# A helical minibinder against the flagellar biogenesis repressor FlbT

The starting design was a 66-residue minibinder that laid three helices against bacterial FlbT.

Starting binder: NFAKLRNPGAAQDRLKGSPKFQRRRKRAIRKLARLERKHLGDTEHEEEDELEELADELEEALDEAQ

FlbT target: MSLKITLKNNERLVIGGAVVRNGGKGCVLFIENTVPILREKDILGEKDATTACKRVYFTIQLMYIDEPNVPQYVKAYSELATEILNAAPSTRTLIEQLNERIEGGNYYQALKIAKNLIEYEEELLKNAN

Predicted starting complex, target first:
């Protein structure tokens, strides 16, 4: 089974630890084996990781795309997740789900849960205003 | 925007953090705690939270001026 990816002119893709950019007209790629992939829209840049929950997403993103350094990223995640849970106990269920996925090595699924955690943080912000 | 993803060592250095990075992280955690207290309807610390928010904003401005 292959994965079909359509890239626009100048669109970037993270694939297998590489950042590639389509330097020409729109194209179609078929990825024929399993590798880490992030579309440009799903990439959180370091300077955009400005909240606690966005830092979680950024850290898990590194686990997904930079597997040789996962132990260091898991350590950083664990410290951050503990701080978040202590600061906002209402995040407990989402943090537990994140821990489960990370322990199982399911980093892409962990990114989906981290997106939910960011959305929850944004709801807290809206309700405070 | 993607340069630090191409160089994982640089991104990892940001996780370990300079003093400025550590202050930014701590401010983000304090803000989350204030949001949680408001979510729970806890007004006991409201004045302290407002003063903390102002101090955080000043600290951030000083960091960005450097």
């Amino acid at each position: 089974m292959s994965l079909k990816i359509t890239l626009k002119n100048n669109e970037r893709l993270v694939i297998g630890g590489a950042v590639v950019r389509n330097g020409g007209k729109g194209c179609v790629l078929f990825i024929e084996n399993t590798v880490p992939i992030l579309r440009e829209k799903d990439i959180l840049g370091e300077k955009d990781a400005t909240t606690a929950c966005k830092r979680v997403y950024f850290t898990i993103q590194l686990m997904y795309i930079d597997e040789p350094n996962v132990p260091q990223y898991v350590k950083a995640y664990s410290e951050l997740a503990t701080e978040i849970l202590n600061a906002a106990p209402s995040t407990r269920t989402l943090i537990e789900q994140l821990n489960e996925r990370i322990e199982g090595g399911n980093y892409y699924q962990a990114l989906k849960i981290a997106k939910n955690l960011i959305e929850y943080e944004e709801e807290l912000l809206k309700n405070a205003n | 925007n993607f340069a630090k993803l191409r160089n994982p060592g640089a991104a990892q250095d940001r996780l370990k953090g300079s003093p400025k990075f550590q202050r930014r992280r701590k401010r983000a955690i304090r803000k989350l705690a204030r949001l949680e207290r408001k979510h729970l309807g806890d007004t006991e610390h409201e004045e302290e939270d407002e003063l903390e928010e102002l101090a955080d904003e000043l600290e951030e401005a000083l960091d960005e001026a450097q």

Binder helix 1 sat by target Arg12, Val19 and Ile43, and helix 2 crossed target Phe58, Leu62 and Tyr73. Helix 3 ran from target Arg55 past Glu83 and Ser90 to Leu124. All structures and effects described here were predicted by computer and evaluated at the interface, and none was measured. Each variant was made by mutating the best design so far.

## Helix 3 and the N-terminal contacts

The first variant, p.Ile29Gln, replaced an isoleucine that rested against target Glu83. Computed binding fell sharply, and Ile29 was kept. The variant could not be placed reliably on the target, so its contacts were unknown. A polar amide may have been a poor substitute for a branched hydrocarbon at this site.

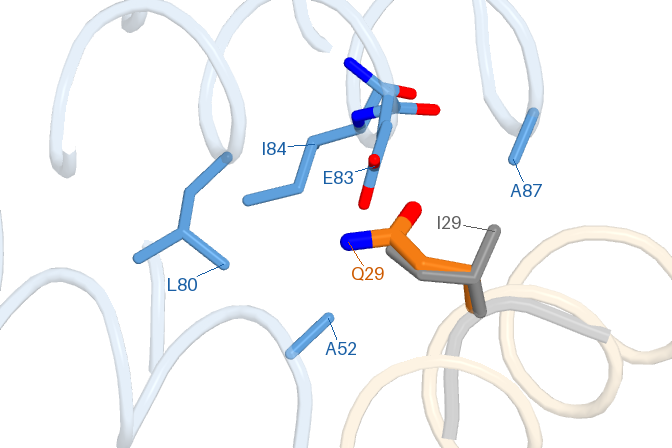
Binder p.Ile29Gln near target Leu80, Glu83 and Ile84, with the old side chain gray, the new one orange and target residues blue. Here and below, any dashes link polar atoms that lie close in one sampled model; the description keeps to bonds found in a majority of the models.

In p.Arg25Gln, the binder exchanged an arginine that formed a salt bridge with target Glu83. Computed binding went up, making this the best design so far. Gln25 hydrogen-bonded to target Arg55 and Glu83 and lay against Arg55 and Leu80. Removing a long, positive side chain from beside target Arg55 plausibly outweighed the lost salt bridge.

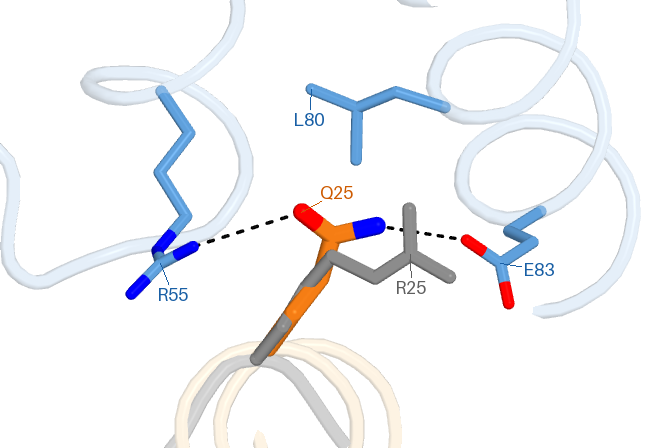
Binder p.Arg25Gln with target Arg55, Leu80 and Glu83.

Next, p.Phe2Leu was paired with p.Leu35Met. Binder Phe2 had touched target Arg12, Val19, Glu40 and Ile43, while Leu35 met target Leu124 and Leu125. The pair lowered computed binding and was dropped. Leu2 no longer reached target Glu40, and Met35 kept both leucine contacts. These modest differences did not identify the responsible mutation.

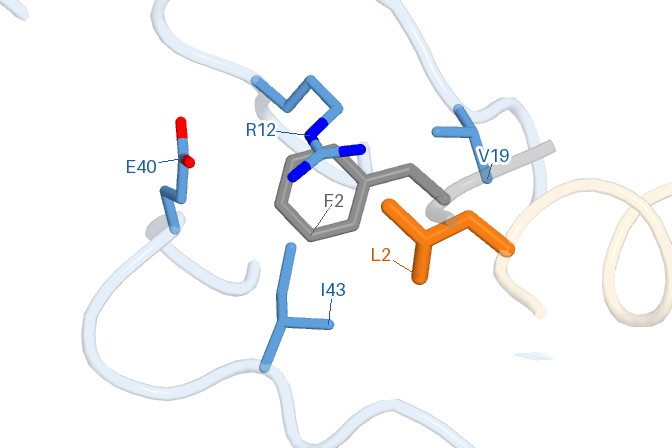
Binder p.Phe2Leu with target Arg12, Val19, Glu40 and Ile43.

## Helix 2 and the neighbouring face of helix 3

The mutation p.Lys16Phe replaced a helix 2 lysine that had no consistent partner on the target. Computed binding rose, and Phe16 was carried forward. Its ring settled against target Leu62, Tyr73 and Ala76, probably covering nonpolar surface that lysine had left unused. Nearby, binder Gln12 traded target Gln72 for Leu62, and binder Leu15 traded target Tyr73 for Glu46 and Phe58.

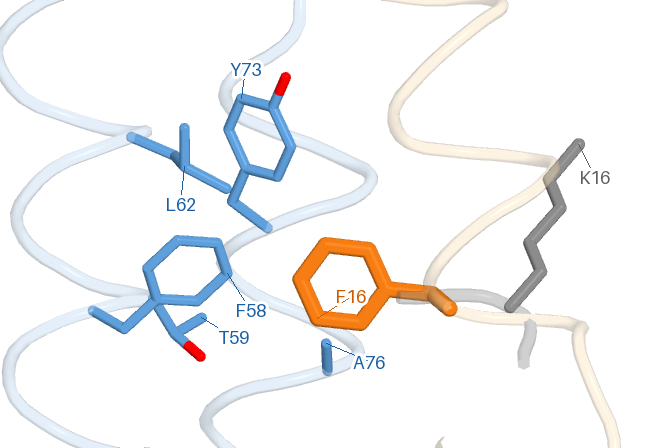
Binder p.Lys16Phe with target Leu62, Tyr73 and Ala76.

Two alanines were enlarged together in p.Ala28Phe and p.Ala33Val. Ala28 had fitted against target Thr51 and Ala52, and Ala33 against target Ala87. A large drop in computed binding followed, so both alanines stayed. The binder shifted, neither new side chain held a stable contact, and binder Glu36 lost its packing against target Ser90. At least one site apparently lacked room for the added bulk.

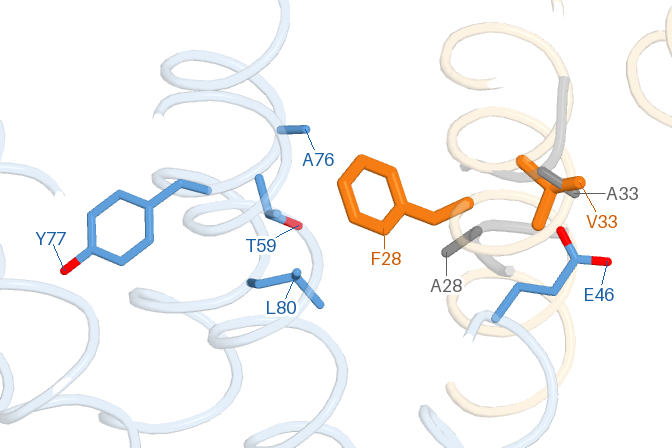
Binder p.Ala28Phe and p.Ala33Val, with the old binder laid onto the new pose, and target Glu46, Thr59, Ala76, Tyr77 and Leu80.

Binder Leu15, which lay against target Glu46 and Phe58, was changed by p.Leu15Met. Computed binding held about level, and leucine was retained. Methionine reached the same residues, suggesting that either similarly sized hydrophobic chain could fill the space.

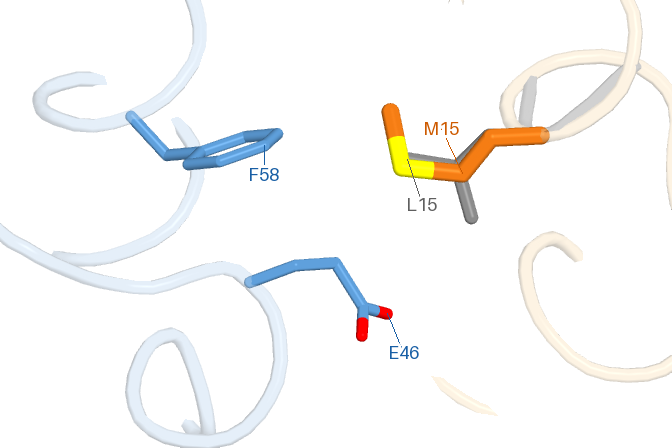
Binder p.Leu15Met with target Glu46 and Phe58.

Another variant combined p.Asp13Pro with p.Ile29Gly. Asp13 had hydrogen-bonded to target Gln72, and Ile29 now contacted target Glu83 and Ile84. Computed binding went down steeply, and the variant was set aside. Pro13 touched target Asn69 and Gln72 without the hydrogen bond, Gly29 only grazed target Ala87, and binder Gln25 lost hold of target Arg55. Lost packing at position 29 was a likely contributor, although proline and glycine can both destabilize helices and their effects were not separated.

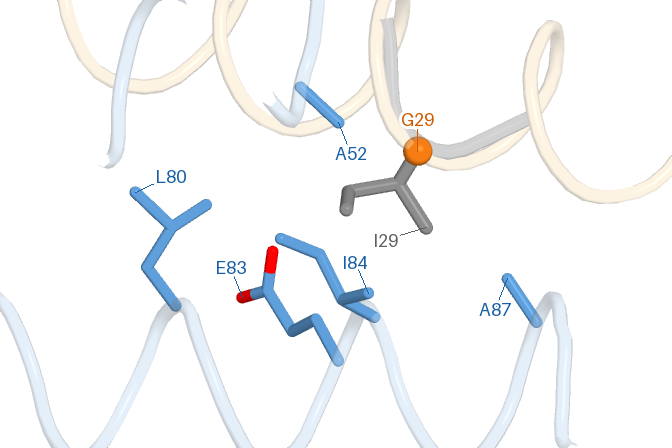
Binder p.Ile29Gly with target Glu83, Ile84 and Ala87.

With p.Phe16Tyr, a hydroxyl was added to the ring facing target Leu62, Tyr73 and Ala76. There was little change in computed binding, so Phe16 remained. Tyr16 contacted target Phe58, Leu62 and Ala76 and hydrogen-bonded to Thr59. The shared aromatic ring seemed to matter more than the added bond.

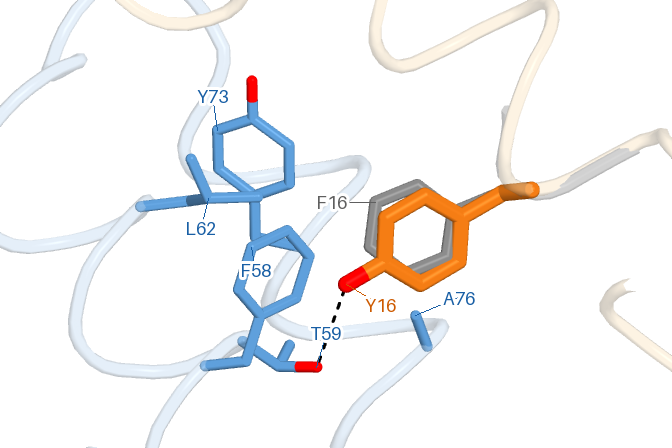
Binder p.Phe16Tyr with target Phe58, Thr59, Leu62 and Ala76.

## The rim and centre of the interface

Farther along helix 3, p.His39Phe replaced a histidine resting on target Leu124. Computed binding declined, and His39 was kept. Phe39 touched target Leu124 and Asn127, but binder Leu35 lost target Leu124 and binder Glu36 lost target Pro89. A wholly nonpolar ring may have suited this edge less well and disturbed its neighbours.

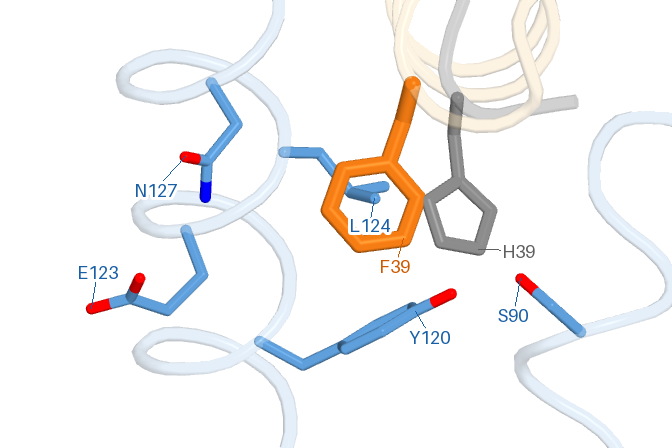
Binder p.His39Phe with target Ser90, Leu124 and Asn127.

The mutations p.Gln12Phe and p.Phe21Gly came together. Gln12 had touched target Leu62 and Tyr73, while Phe21 leaned on target Arg55 and made a backbone hydrogen bond to it. Computed binding went up, and both entered the best design so far. Phe12 spread across target Leu62, Gln72, Tyr73 and Ala76, as binder Phe16 gave up Leu62 and Tyr73. Gly21 kept the backbone bond, and binder Arg14 replaced binder Arg24 in a salt bridge with target Glu46. Broader packing at position 12 or less bulk at 21 could have helped, but neither was tested alone.

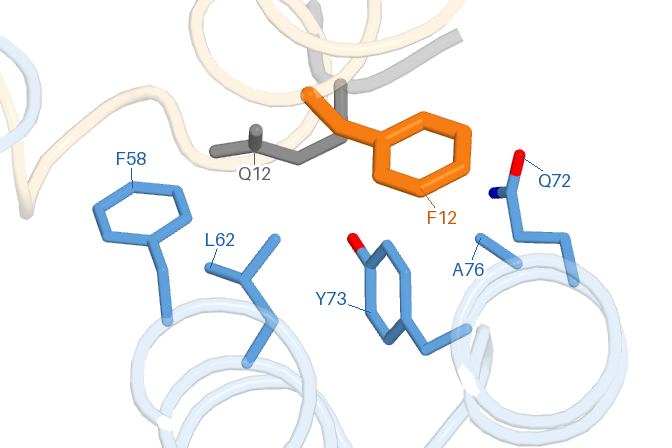
Binder p.Gln12Phe with target Leu62, Gln72, Tyr73 and Ala76.

The following variant carried p.Lys4Gln and p.Gln25Val. Lys4 had sat against the like-charged target Lys47, and Gln25 had hydrogen-bonded to target Arg55 and Glu83. Computed binding barely moved, and neither mutation was adopted. Gln4 brushed target Gly45 and Glu46, while Val25 touched target Arg55 without hydrogen bonds. Relief of repulsion may have offset their loss, or a compact, uncharged residue at position 25 may have been enough.

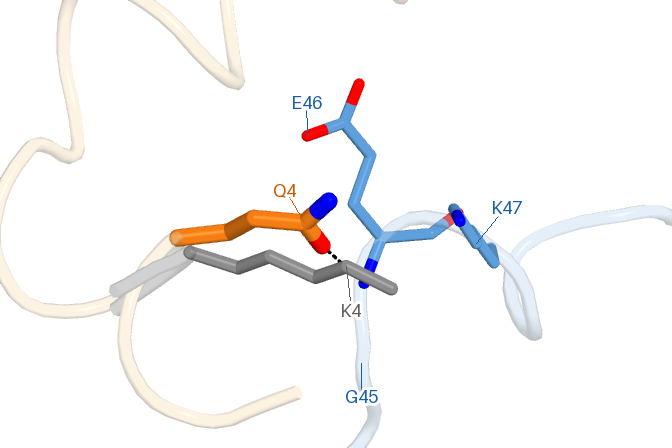
Binder p.Lys4Gln with target Gly45, Glu46 and Lys47.

Then p.Leu15Asp was combined with p.Glu36Trp. Leu15 had packed against target Glu46 and Phe58. Glu36 had nestled by target Ala88, Pro89 and Ser90, hydrogen-bonding to the serine's backbone and side chain. Computed binding plunged, and both mutations were discarded. No dependable placement emerged to show why. Aspartate could have been repelled by target Glu46, and tryptophan was unlikely to reproduce the bonds accepted by a carboxylate.

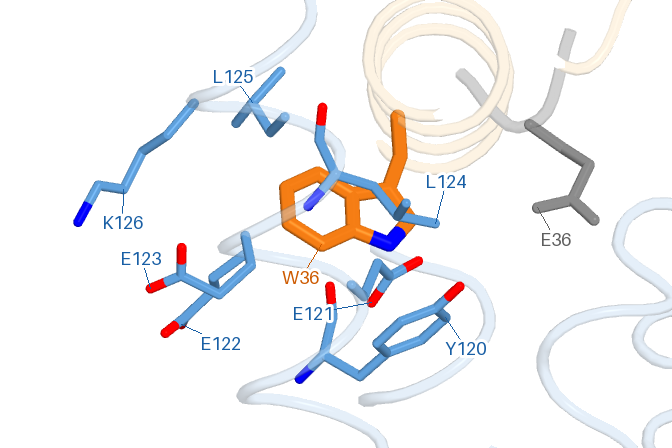
Binder p.Glu36Trp, laid onto the earlier design's pose, with target Tyr120, Glu121, Leu124 and Leu125.

Both p.Phe12Ser and p.Ile29Val shortened side chains. Phe12 had covered target Leu62, Gln72, Tyr73 and Ala76, and Ile29 had met target Glu83 and Ile84. The variant left computed binding about the same and was not carried forward. Ser12 retained only target Tyr73, and Val29 only target Glu83. Valine probably preserved enough branched, nonpolar bulk, and the ring at position 12 looked less essential than its contacts had implied.

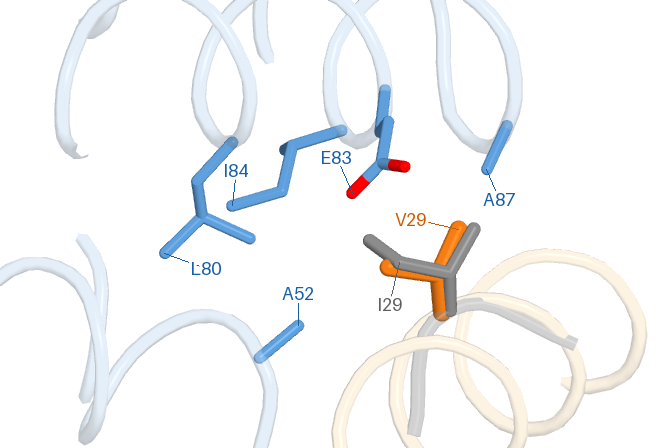
Binder p.Ile29Val with target Leu80, Glu83 and Ile84.

## The target's strands and the flanks of helix 3

In helix 1, p.Phe2Val removed a ring lying on target strand residues Arg12 and Val19. Computed binding was essentially unchanged, and Phe2 stayed. Val2 touched only target Arg12, but binder Arg6 picked up target Val19 and binder Leu5 reached target Phe58, perhaps compensating.

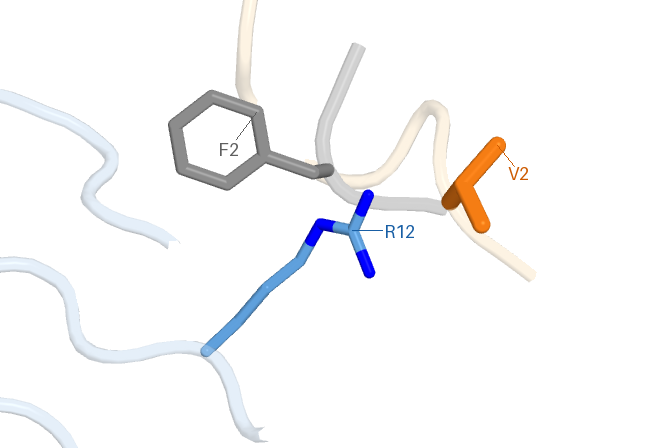
Binder p.Phe2Val beside target Arg12, with the old binder laid onto the new pose.

The pair p.Leu35Met and p.His39Tyr altered two neighbours of target Leu124, of which Leu35 also touched target Leu125. Computed binding stayed roughly where it was, and neither was kept. Met35 added target Glu121 and Tyr39 added target Asn127, while binder Glu36 lost target Pro89. Tyrosine, like histidine, offered a ring with a polar group, which may have suited this edge, though the accompanying methionine clouded the comparison.

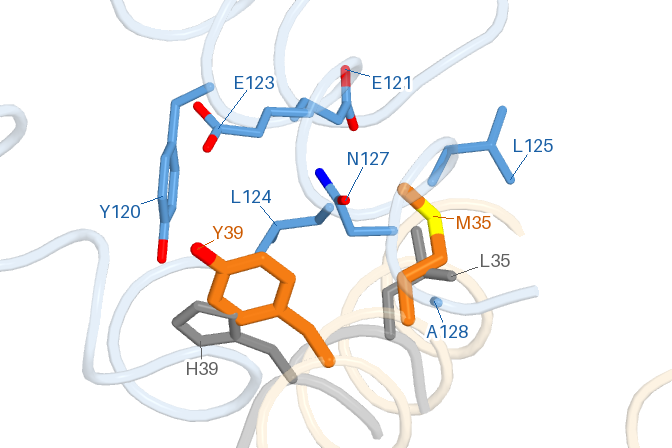
Binder p.Leu35Met and p.His39Tyr with target Glu121, Leu124, Leu125 and Asn127.

Two charges were removed by p.Arg24Met and p.Glu36Gln. Arg24 had only skimmed target Arg55, whereas Glu36 hydrogen-bonded to target Ser90. Computed binding dropped far below that of the best design so far, which was retained. The variant's position was too uncertain to assign contacts. Swapping a carboxylate for an amide may have broken the bonding to target Ser90, but a role for binder Arg24 could not be excluded.

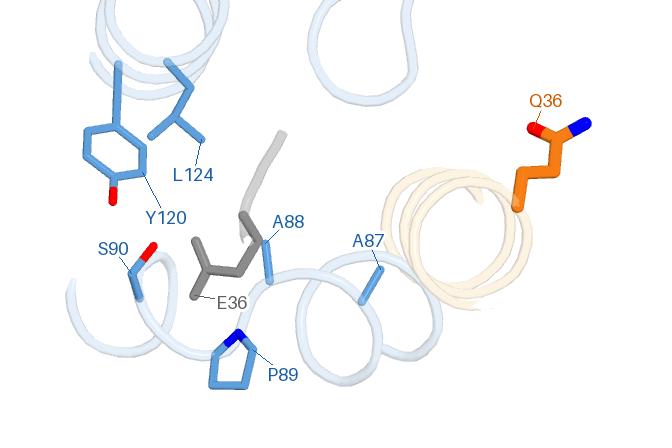
Binder p.Glu36Gln, laid onto the earlier design's pose, with target Ala88, Pro89 and Ser90.

## The whole interface

The best design overall carried p.Gln12Phe, p.Lys16Phe, p.Phe21Gly and p.Arg25Gln. Its computed binding was far above that of the start, and its interface was predicted with confidence.

Final binder: NFAKLRNPGAAFDRLFGSPKGQRRQKRAIRKLARLERKHLGDTEHEEEDELEELADELEEALDEAQ

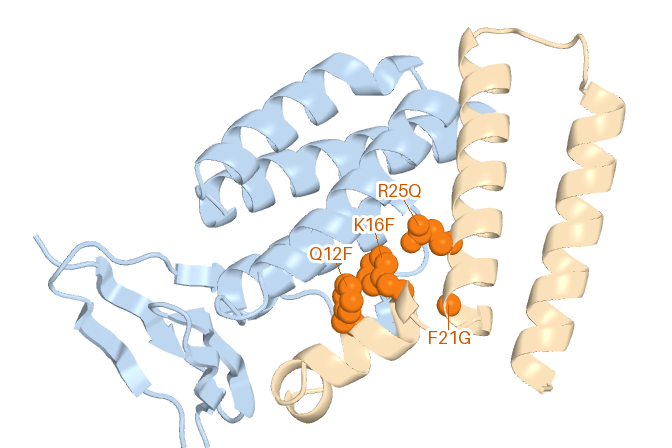
The final complex, with the target pale blue, the binder pale orange and side chains that differ from the start as orange spheres.

On binder helix 2, the predictions favored an aromatic residue at position 16, near target Thr59 and Ala76, and leucine or methionine at 15, against target Phe58. Binder Phe12 and Gly21 were favored as a pair. On helix 3, they favored uncharged glutamine over arginine at 25, beside target Arg55, and a branched hydrophobic residue at 29, against target Glu83. Evidence from paired mutations also supported small residues at 28 and 33 and glutamate at 36, facing target Ser90.

Binder positions 2, 4, 12 and 35 tolerated some changes, depending on the accompanying mutations. The predictions disfavored glutamine at 29 and phenylalanine at 39, along with combinations that put proline at 13 and glycine at 29, crowded the alanine sites, placed an acid at 15 or removed the carboxylate at 36.